A binder to this site on Streptomyces cysteine synthase A had to cover a broad patch of aliphatic and aromatic side chains, pair with the edge of a β-sheet, and accommodate the charged residues around them.

Target sequence: MAVCGEPTVADEIFAQPAGERPPVPEWIVTGAGTGATSASVGRHLRGHGRKTRLAVVDPENSAYFPAWASGCDDYTIGMPSRTPGIGRPRTEPGFLPEVIDLMIPVPDAASVAALRWLRTAAGIDAGPSTGTHFWGTCHPVARMREAGVRGSVVTVIAADGVGGDGRLRRVLPAR

Starting sequence of the 81-residue minibinder: MTIRGIITIEDGLITVDADKFPKDPEFAKEFKEAMKSNGINLDKKFSGELKYINTRDLSPEERKEARKEQEKQLLEVMKAA

Modelled complex:
Amino acid sequence: MAVCGEPTVADEIFAQPAGERPPVPEWIVTGAGTGATSASVGRHLRGHGRKTRLAVVDPENSAYFPAWASGCDDYTIGMPSRTPGIGRPRTEPGFLPEVIDLMIPVPDAASVAALRWLRTAAGIDAGPSTGTHFWGTCHPVARMREAGVRGSVVTVIAADGVGGDGRLRRVLPAR
Amino acid sequence: MTIRGIITIEDGLITVDADKFPKDPEFAKEFKEAMKSNGINLDKKFSGELKYINTRDLSPEERKEARKEQEKQLLEVMKAA
């Protein structure tokens, strides 16, 4: 994606030095609010010939998972998502299902459990969608281990209620 | 910041090392218990019933079919947990 001014999530991920982490992830996990983040990452992966795969988590009461699976974009959910910043009762125009390799439906309880774990074990003060993102890494991680595939899975820390345009906000700390 | 050599938290990103997860028994116990209490058993359901399907090089129609299969597998895993 040709976006001027600020680095995208994918730009940040692939610009990371090879230091203490694997330099190229096997999977990137995002959510979908407006759909801009997942579309930006997916277009980057295809445009740069990256082997990295894109998984997108979808909370309860969101139309994105069923729309992705069925190919039907007129699906409507009667209740709003309870996870701020991700999930929509109706797909938004920026949602690009063809670049998503896997969508992962996430129960709200799993998001809460993952977020609580992150807070106690890592001291992360992030919004609920980060719990959804982290829980979502369990799928590709488990699959990689079962298949004997080495590597890493990367996801984003989100400050819920702030942005959803496919860019990392300057407020996310590097601790 | 690296938690037990498995999870690196840096620059607004969380990186999980699949080779080590869930090898650390303390990390694995805590996380698995949290997931299990929410009906998700990470030990067996991912390994036996969830097949990775690479959709990137498929035609549009093949992608729809593959995604329906993945949806079926994921829903079955969620139900069995």
């Amino acid at each position: 994606m040709a976006v001027c001014g600020e680095p995208t999530v994918a730009d940040e991920i692939f610009a990371q030095p090879a230091g203490e982490r694997p330099p190229v992830p096997e999977w990137i996990v995002t959510g979908a609010g407006t759909g801009a983040t997942s579309a930006s990452v997916g277009r980057h992966l295809r445009g740069h010939g990256r082997k990295t795969r894109l998984a997108v988590v979808d909370p309860e009461n969101s139309a994105y998972f069923p729309a992705w699976a069925s190919g039907c974009d007129d699906y409507t959910i009667g209740m709003p998502s309870r996870t701020p910043g991700i999930g929509r009762p109706r797909t938004e125009p920026g949602f690009l299902p063809e670049v998503i390799d896997l969508m992962i439906p996430v129960p709200d309880a799993a998001s809460v459990a993952a977020l609580r774990w992150l807070r106690t074990a890592a001291g992360i003060d992030a919004g609920p969608s980060t719990g959804t993102h982290f829980w979502g890494t369990c799928h590709p991680v488990a699959r990689m281990r079962e298949a004997g595939v080495r590597g890493s899975v990367v996801t984003v820390i989100a400050a819920d209620g702030v942005g959803g345009d496919g860019r990392l906000r300057r407020v996310l700390p590097a601790r | 910041m690296t938690i037990r050599g498995i999870i690196t938290i840096e620059d607004g990103l969380i990186t999980v090392d699949a080779d080590k997860f869930p090898k650390d028994p303390e990390f694995a116990k805590e996380f698995k218990e949290a997931m299990k209490s929410n009906g998700i058993n990470l030990d067996k359901k991912f390994s036996g019933e969830l097949k990775y399907i690479n959709t990137r090089d498929l035609s549009p129609e093949e992608r729809k079919e593959a995604r329906k299969e993945q949806e079926k597998q994921l829903l079955e895993v969620m139900k069995a947990a």

All complexes were modeled and all binding outcomes predicted from them, not measured. Each mutant carried one binder substitution and was compared with the template, the best design up to that point.

## L74E

L74E, in binder helix 4, was expected to enhance affinity. The leucine had rested against target P105 and H139; the glutamate kept the P105 contact and formed a hydrogen bond with H139. A polar partner may have suited the histidine better than hydrocarbon alone. This mutant became the template.

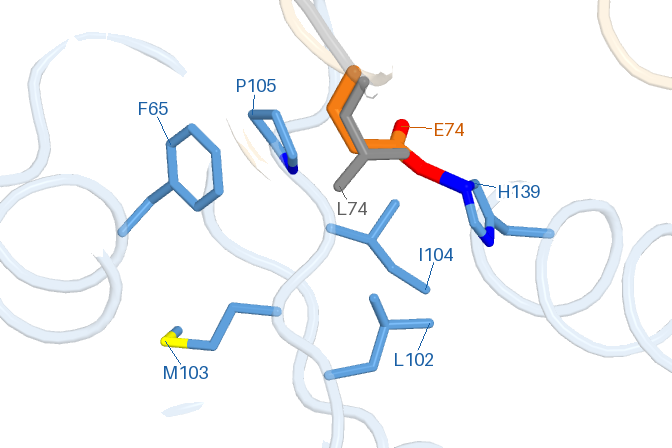
L74E beside target P105 and H139, with the old side chain in gray, the new one in orange and target residues in blue. Throughout, dashed lines are the polar contacts of just the one model drawn; some don't hold up in repeat predictions, and the text doesn't count them.

## K45L

The K45L mutant was predicted to bind far more tightly. In helix 3, the lysine had touched only target W135, whereas the leucine also reached C138, H139 and A142. A branched, uncharged side chain probably fitted this largely nonpolar helical face better, and new hydrogen bonds from binder Q70 and Q73 may have contributed. The substitution was carried forward.

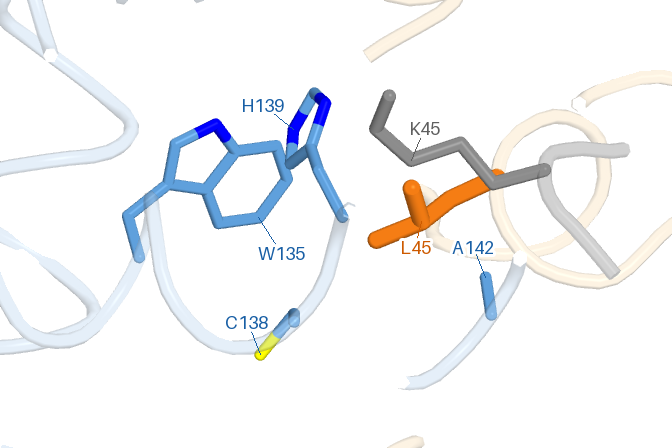
K45L with target W135, C138, H139 and A142.

## E10K

Predicted affinity was essentially unchanged by E10K in strand 2. The glutamate had only grazed target E20 and R21, while the lysine formed a salt bridge with E20. With opposite charges side by side on the target, neither sign may have held much advantage. The template retained E10.

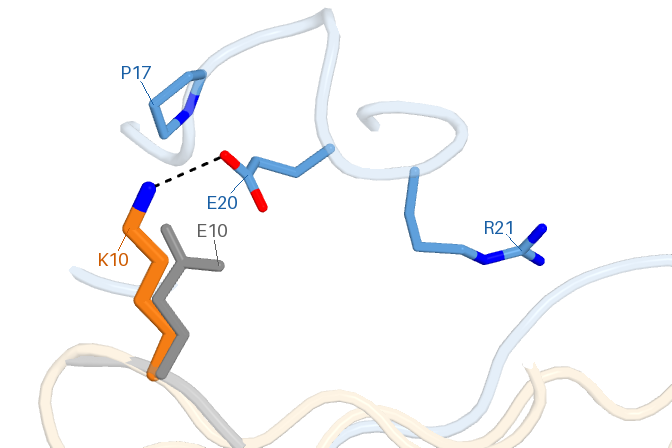
E10K near target P17, E20 and R21.

## E74Y

E74Y was expected to reduce affinity. In the current template, binder E74 formed a salt bridge with target R143 as well as its hydrogen bond to H139. The tyrosine lay against P105 and H139 and bonded to the P105 backbone, but this apparently did not compensate for losing the carboxylate's interactions. E74 was kept.

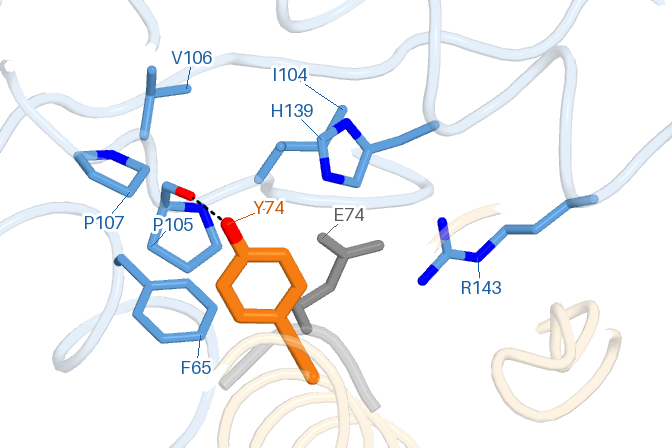
E74Y among target P105, H139 and R143.

## F31Y

The F31Y mutant, altered in helix 2, was predicted to bind about as tightly as the template. Both rings packed against target W117 and F134, although the tyrosine no longer met C138. The added hydroxyl seemed tolerated but found no hydrogen-bond partner on the target, and the substitution was not adopted.

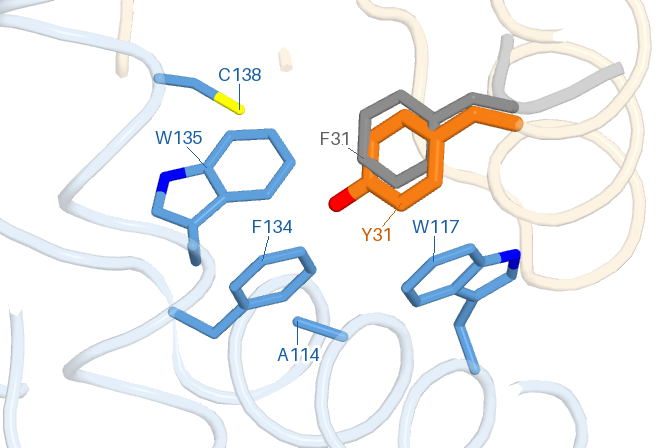
F31Y with target W117, F134 and C138.

## A28L

Tighter binding was predicted for A28L in helix 2. Neither alanine nor leucine made a persistent contact with the target, so direct contacts did not explain the result. Elsewhere, binder D11 gained a salt bridge with target R21 and binder P22 reached target V141, while binder L45 lost target W135. The leucine may have acted through the binder's internal packing. It was incorporated into the template.

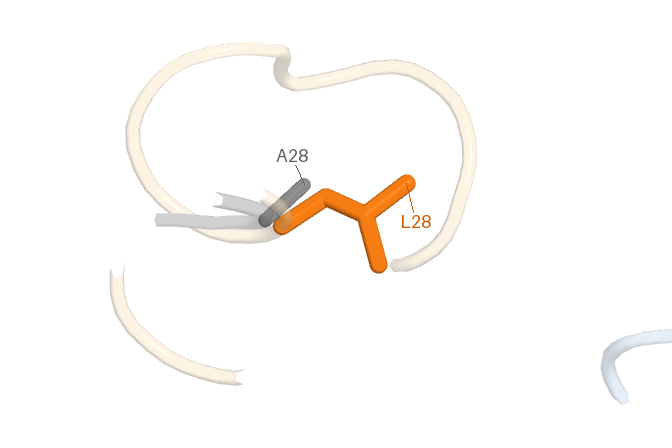
A28L, with no target residue near enough to be shown.

## E74W

E74W was predicted to make the binder bind more weakly. The tryptophan preserved packing against target I104, P105 and H139 and added W135, but gave up the hydrogen bond to H139 and the salt bridge with R143. Extra aromatic surface appeared to be a poor exchange for these polar interactions, and the template was unchanged.

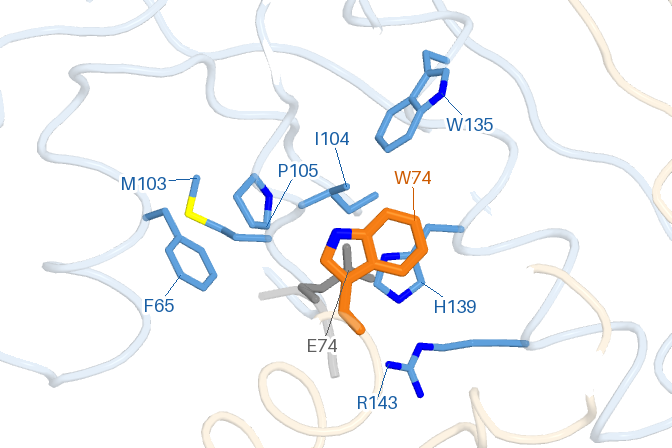
E74W with target I104, P105, W135, H139 and R143.

## G48Y

The loop substitution G48Y was expected to reduce affinity. The glycine had made marginal contact with target E146, and the tyrosine found no stable partner. The contacts offered little explanation, though the loop may have needed the backbone freedom of glycine, which was retained.

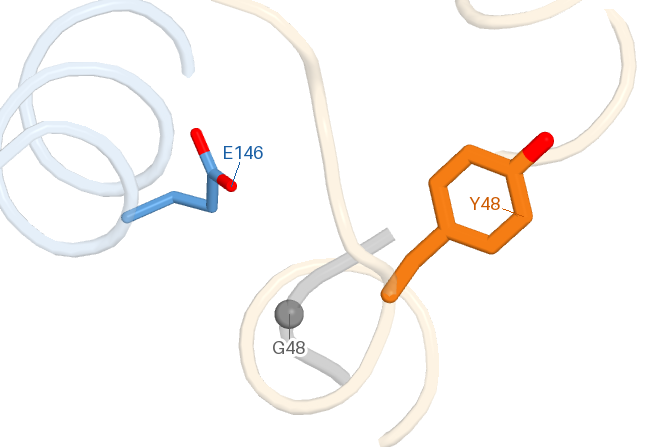
G48Y near target E146.

## F27Y

The F27Y mutant was predicted to bind more weakly. Either ring at this helix 2 position rested on target W117, leaving no clear local cause. Elsewhere, binder E10 and D11 lost their salt bridges with target R21, and binder K23 approached the similarly charged target R150, which may have been unfavorable. F27 stayed in the template.

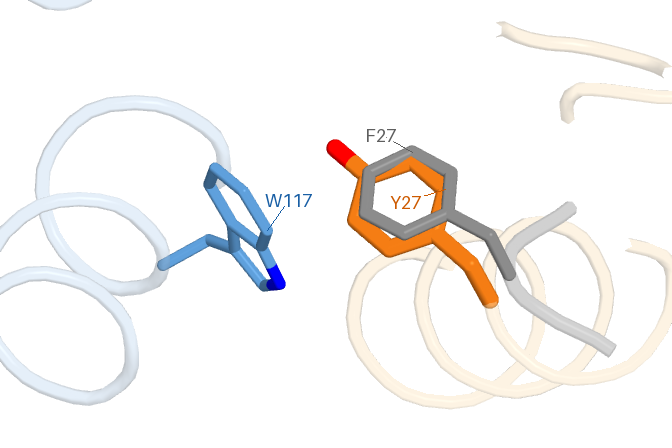
F27Y beside target W117.

## E74A

A reduction in affinity was expected for E74A. The alanine touched target F65 and P105 but could neither hydrogen-bond to H139 nor pair with R143. Because leucine, tyrosine, tryptophan and alanine all fared worse than glutamate, the preference probably reflected the carboxylate rather than side-chain size. The mutant was set aside.

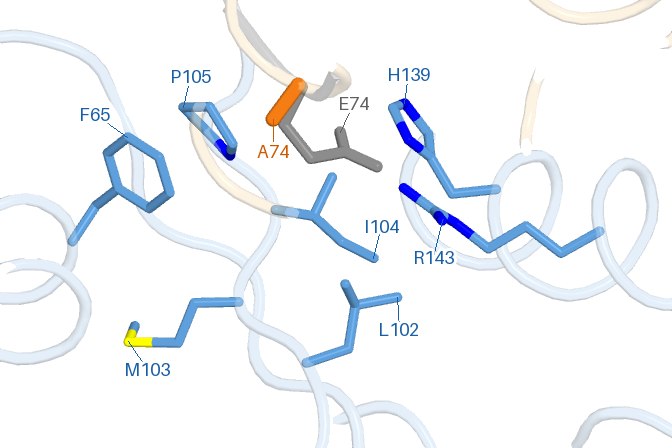
E74A with target F65, P105, H139 and R143.

## R67I

With R67I in helix 4, the binder was predicted to bind far more weakly. The arginine had lain against target W68 and formed hydrogen bonds to the backbone of W68, P97 and I100; the isoleucine contacted only A69. The loss of a long hydrogen-bond donor linking separate target segments was the likely cause, and R67 was retained.

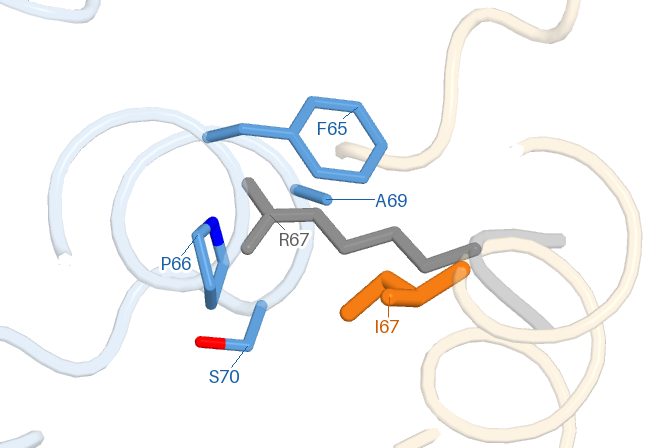
R67I near target F65 and A69, with the old binder superimposed on the new pose.

## R56P

R56P was expected to reduce affinity sharply. From its loop, the arginine had formed a salt bridge with target D101 and hydrogen bonds to the backbone of R50 and T52, despite lying against the positively charged R46 and R53. The proline had no lasting contact with the target. Removing this polar network probably accounted for the decline, although proline may also have distorted the loop. The template kept R56.

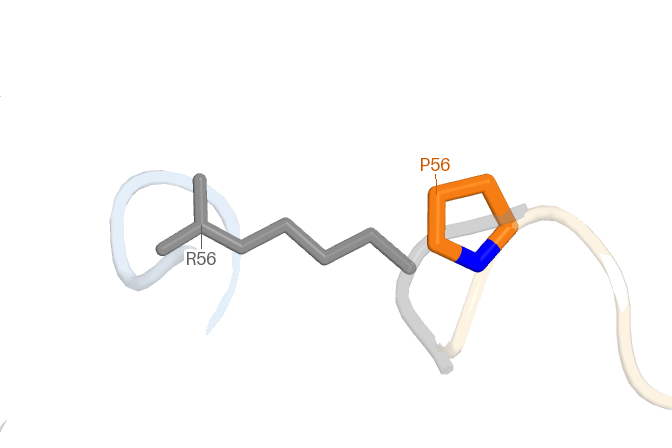
R56P, with the old binder superimposed on the new pose and no target residue within drawing range.

## M1Y

Weaker binding was predicted for M1Y in strand 1. The tyrosine maintained the methionine's contact with target A122 and added a hydrogen bond to the A121 backbone, so the local changes did not account for the outcome. More distant losses, between binder I14 and target F134 and between binder D11 and target R21, may have mattered. The substitution was dropped.

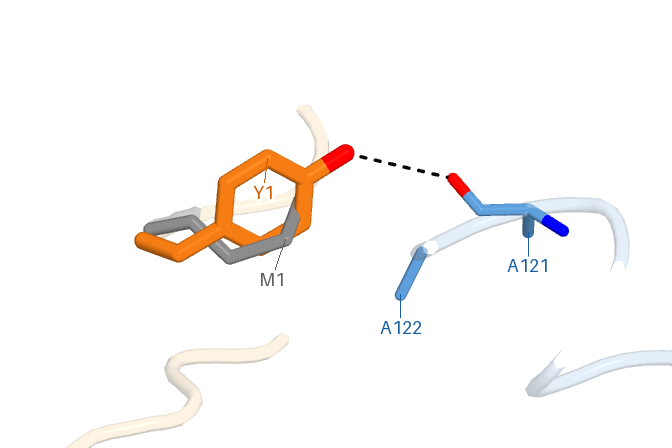
M1Y next to target A121 and A122.

## L75Y

L75Y, in helix 4, was expected to reduce affinity. The leucine had contacted target F65, and the tyrosine reached both F65 and P105. Meanwhile, binder P22 lost target V141 and binder K23 moved near the positive charge of target R150. The cause remained unclear, and L75 was kept.

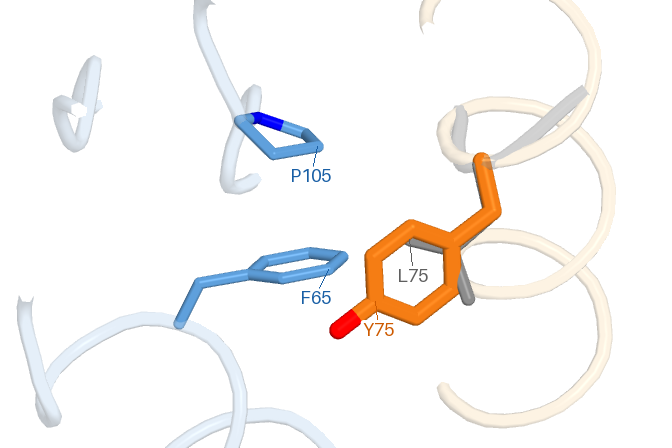
L75Y with target F65 and P105.

## K51R

The loop mutant K51R was predicted to bind much like the template. The lysine had scarcely reached target R143, whereas the arginine bonded to it through its own backbone and lay against target E146. Losses at binder D11, I14 and T15 may have offset these gains. The substitution was not carried forward.

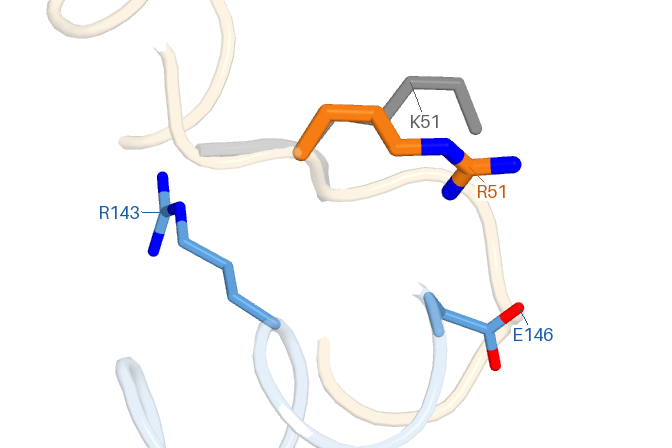
K51R near target R143 and E146.

## Final design and site preferences

The best design combined L74E, K45L and A28L. It was predicted to bind far more tightly than the starting design, and its interface was modeled with confidence.

Final sequence: MTIRGIITIEDGLITVDADKFPKDPEFLKEFKEAMKSNGINLDKLFSGELKYINTRDLSPEERKEARKEQEKQELEVMKAA

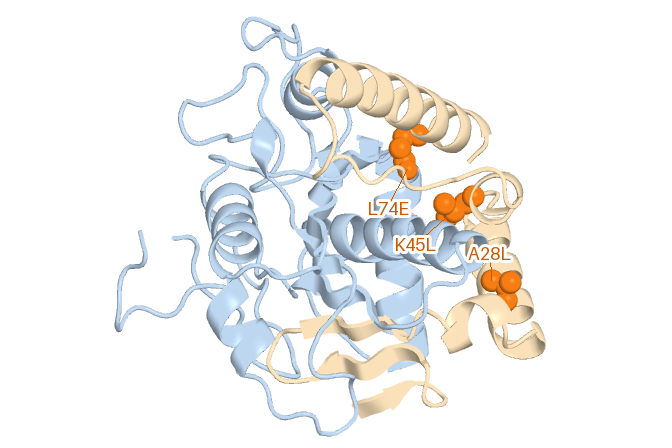
The final complex, with the target in pale blue, the binder in pale orange and the side chains introduced by A28L, K45L and L74E as orange spheres.

The predictions favored a nonpolar core flanked by specific polar anchors. The core took leucine over lysine at binder position 45, against target C138, H139 and A142. Beside target W117, phenylalanine was preferred to tyrosine at binder position 27, while either served at 31. Leucine was also favored over alanine at 28, away from direct contact. Binder I14 and V16 paired with the backbone of target T155 and V153, although these positions were not varied.

The favored anchors were binder R56, facing target D101 and nearby backbone; binder R67, facing the backbone of target W68, P97 and I100; and binder E74, facing target H139 and R143. The predictions argued most strongly against the replacements tried for the two arginines, and also against uncharged residues at binder position 74 and tyrosine at 1, 48 or 75. Added bulk or an extra contact did not by itself ensure higher predicted affinity.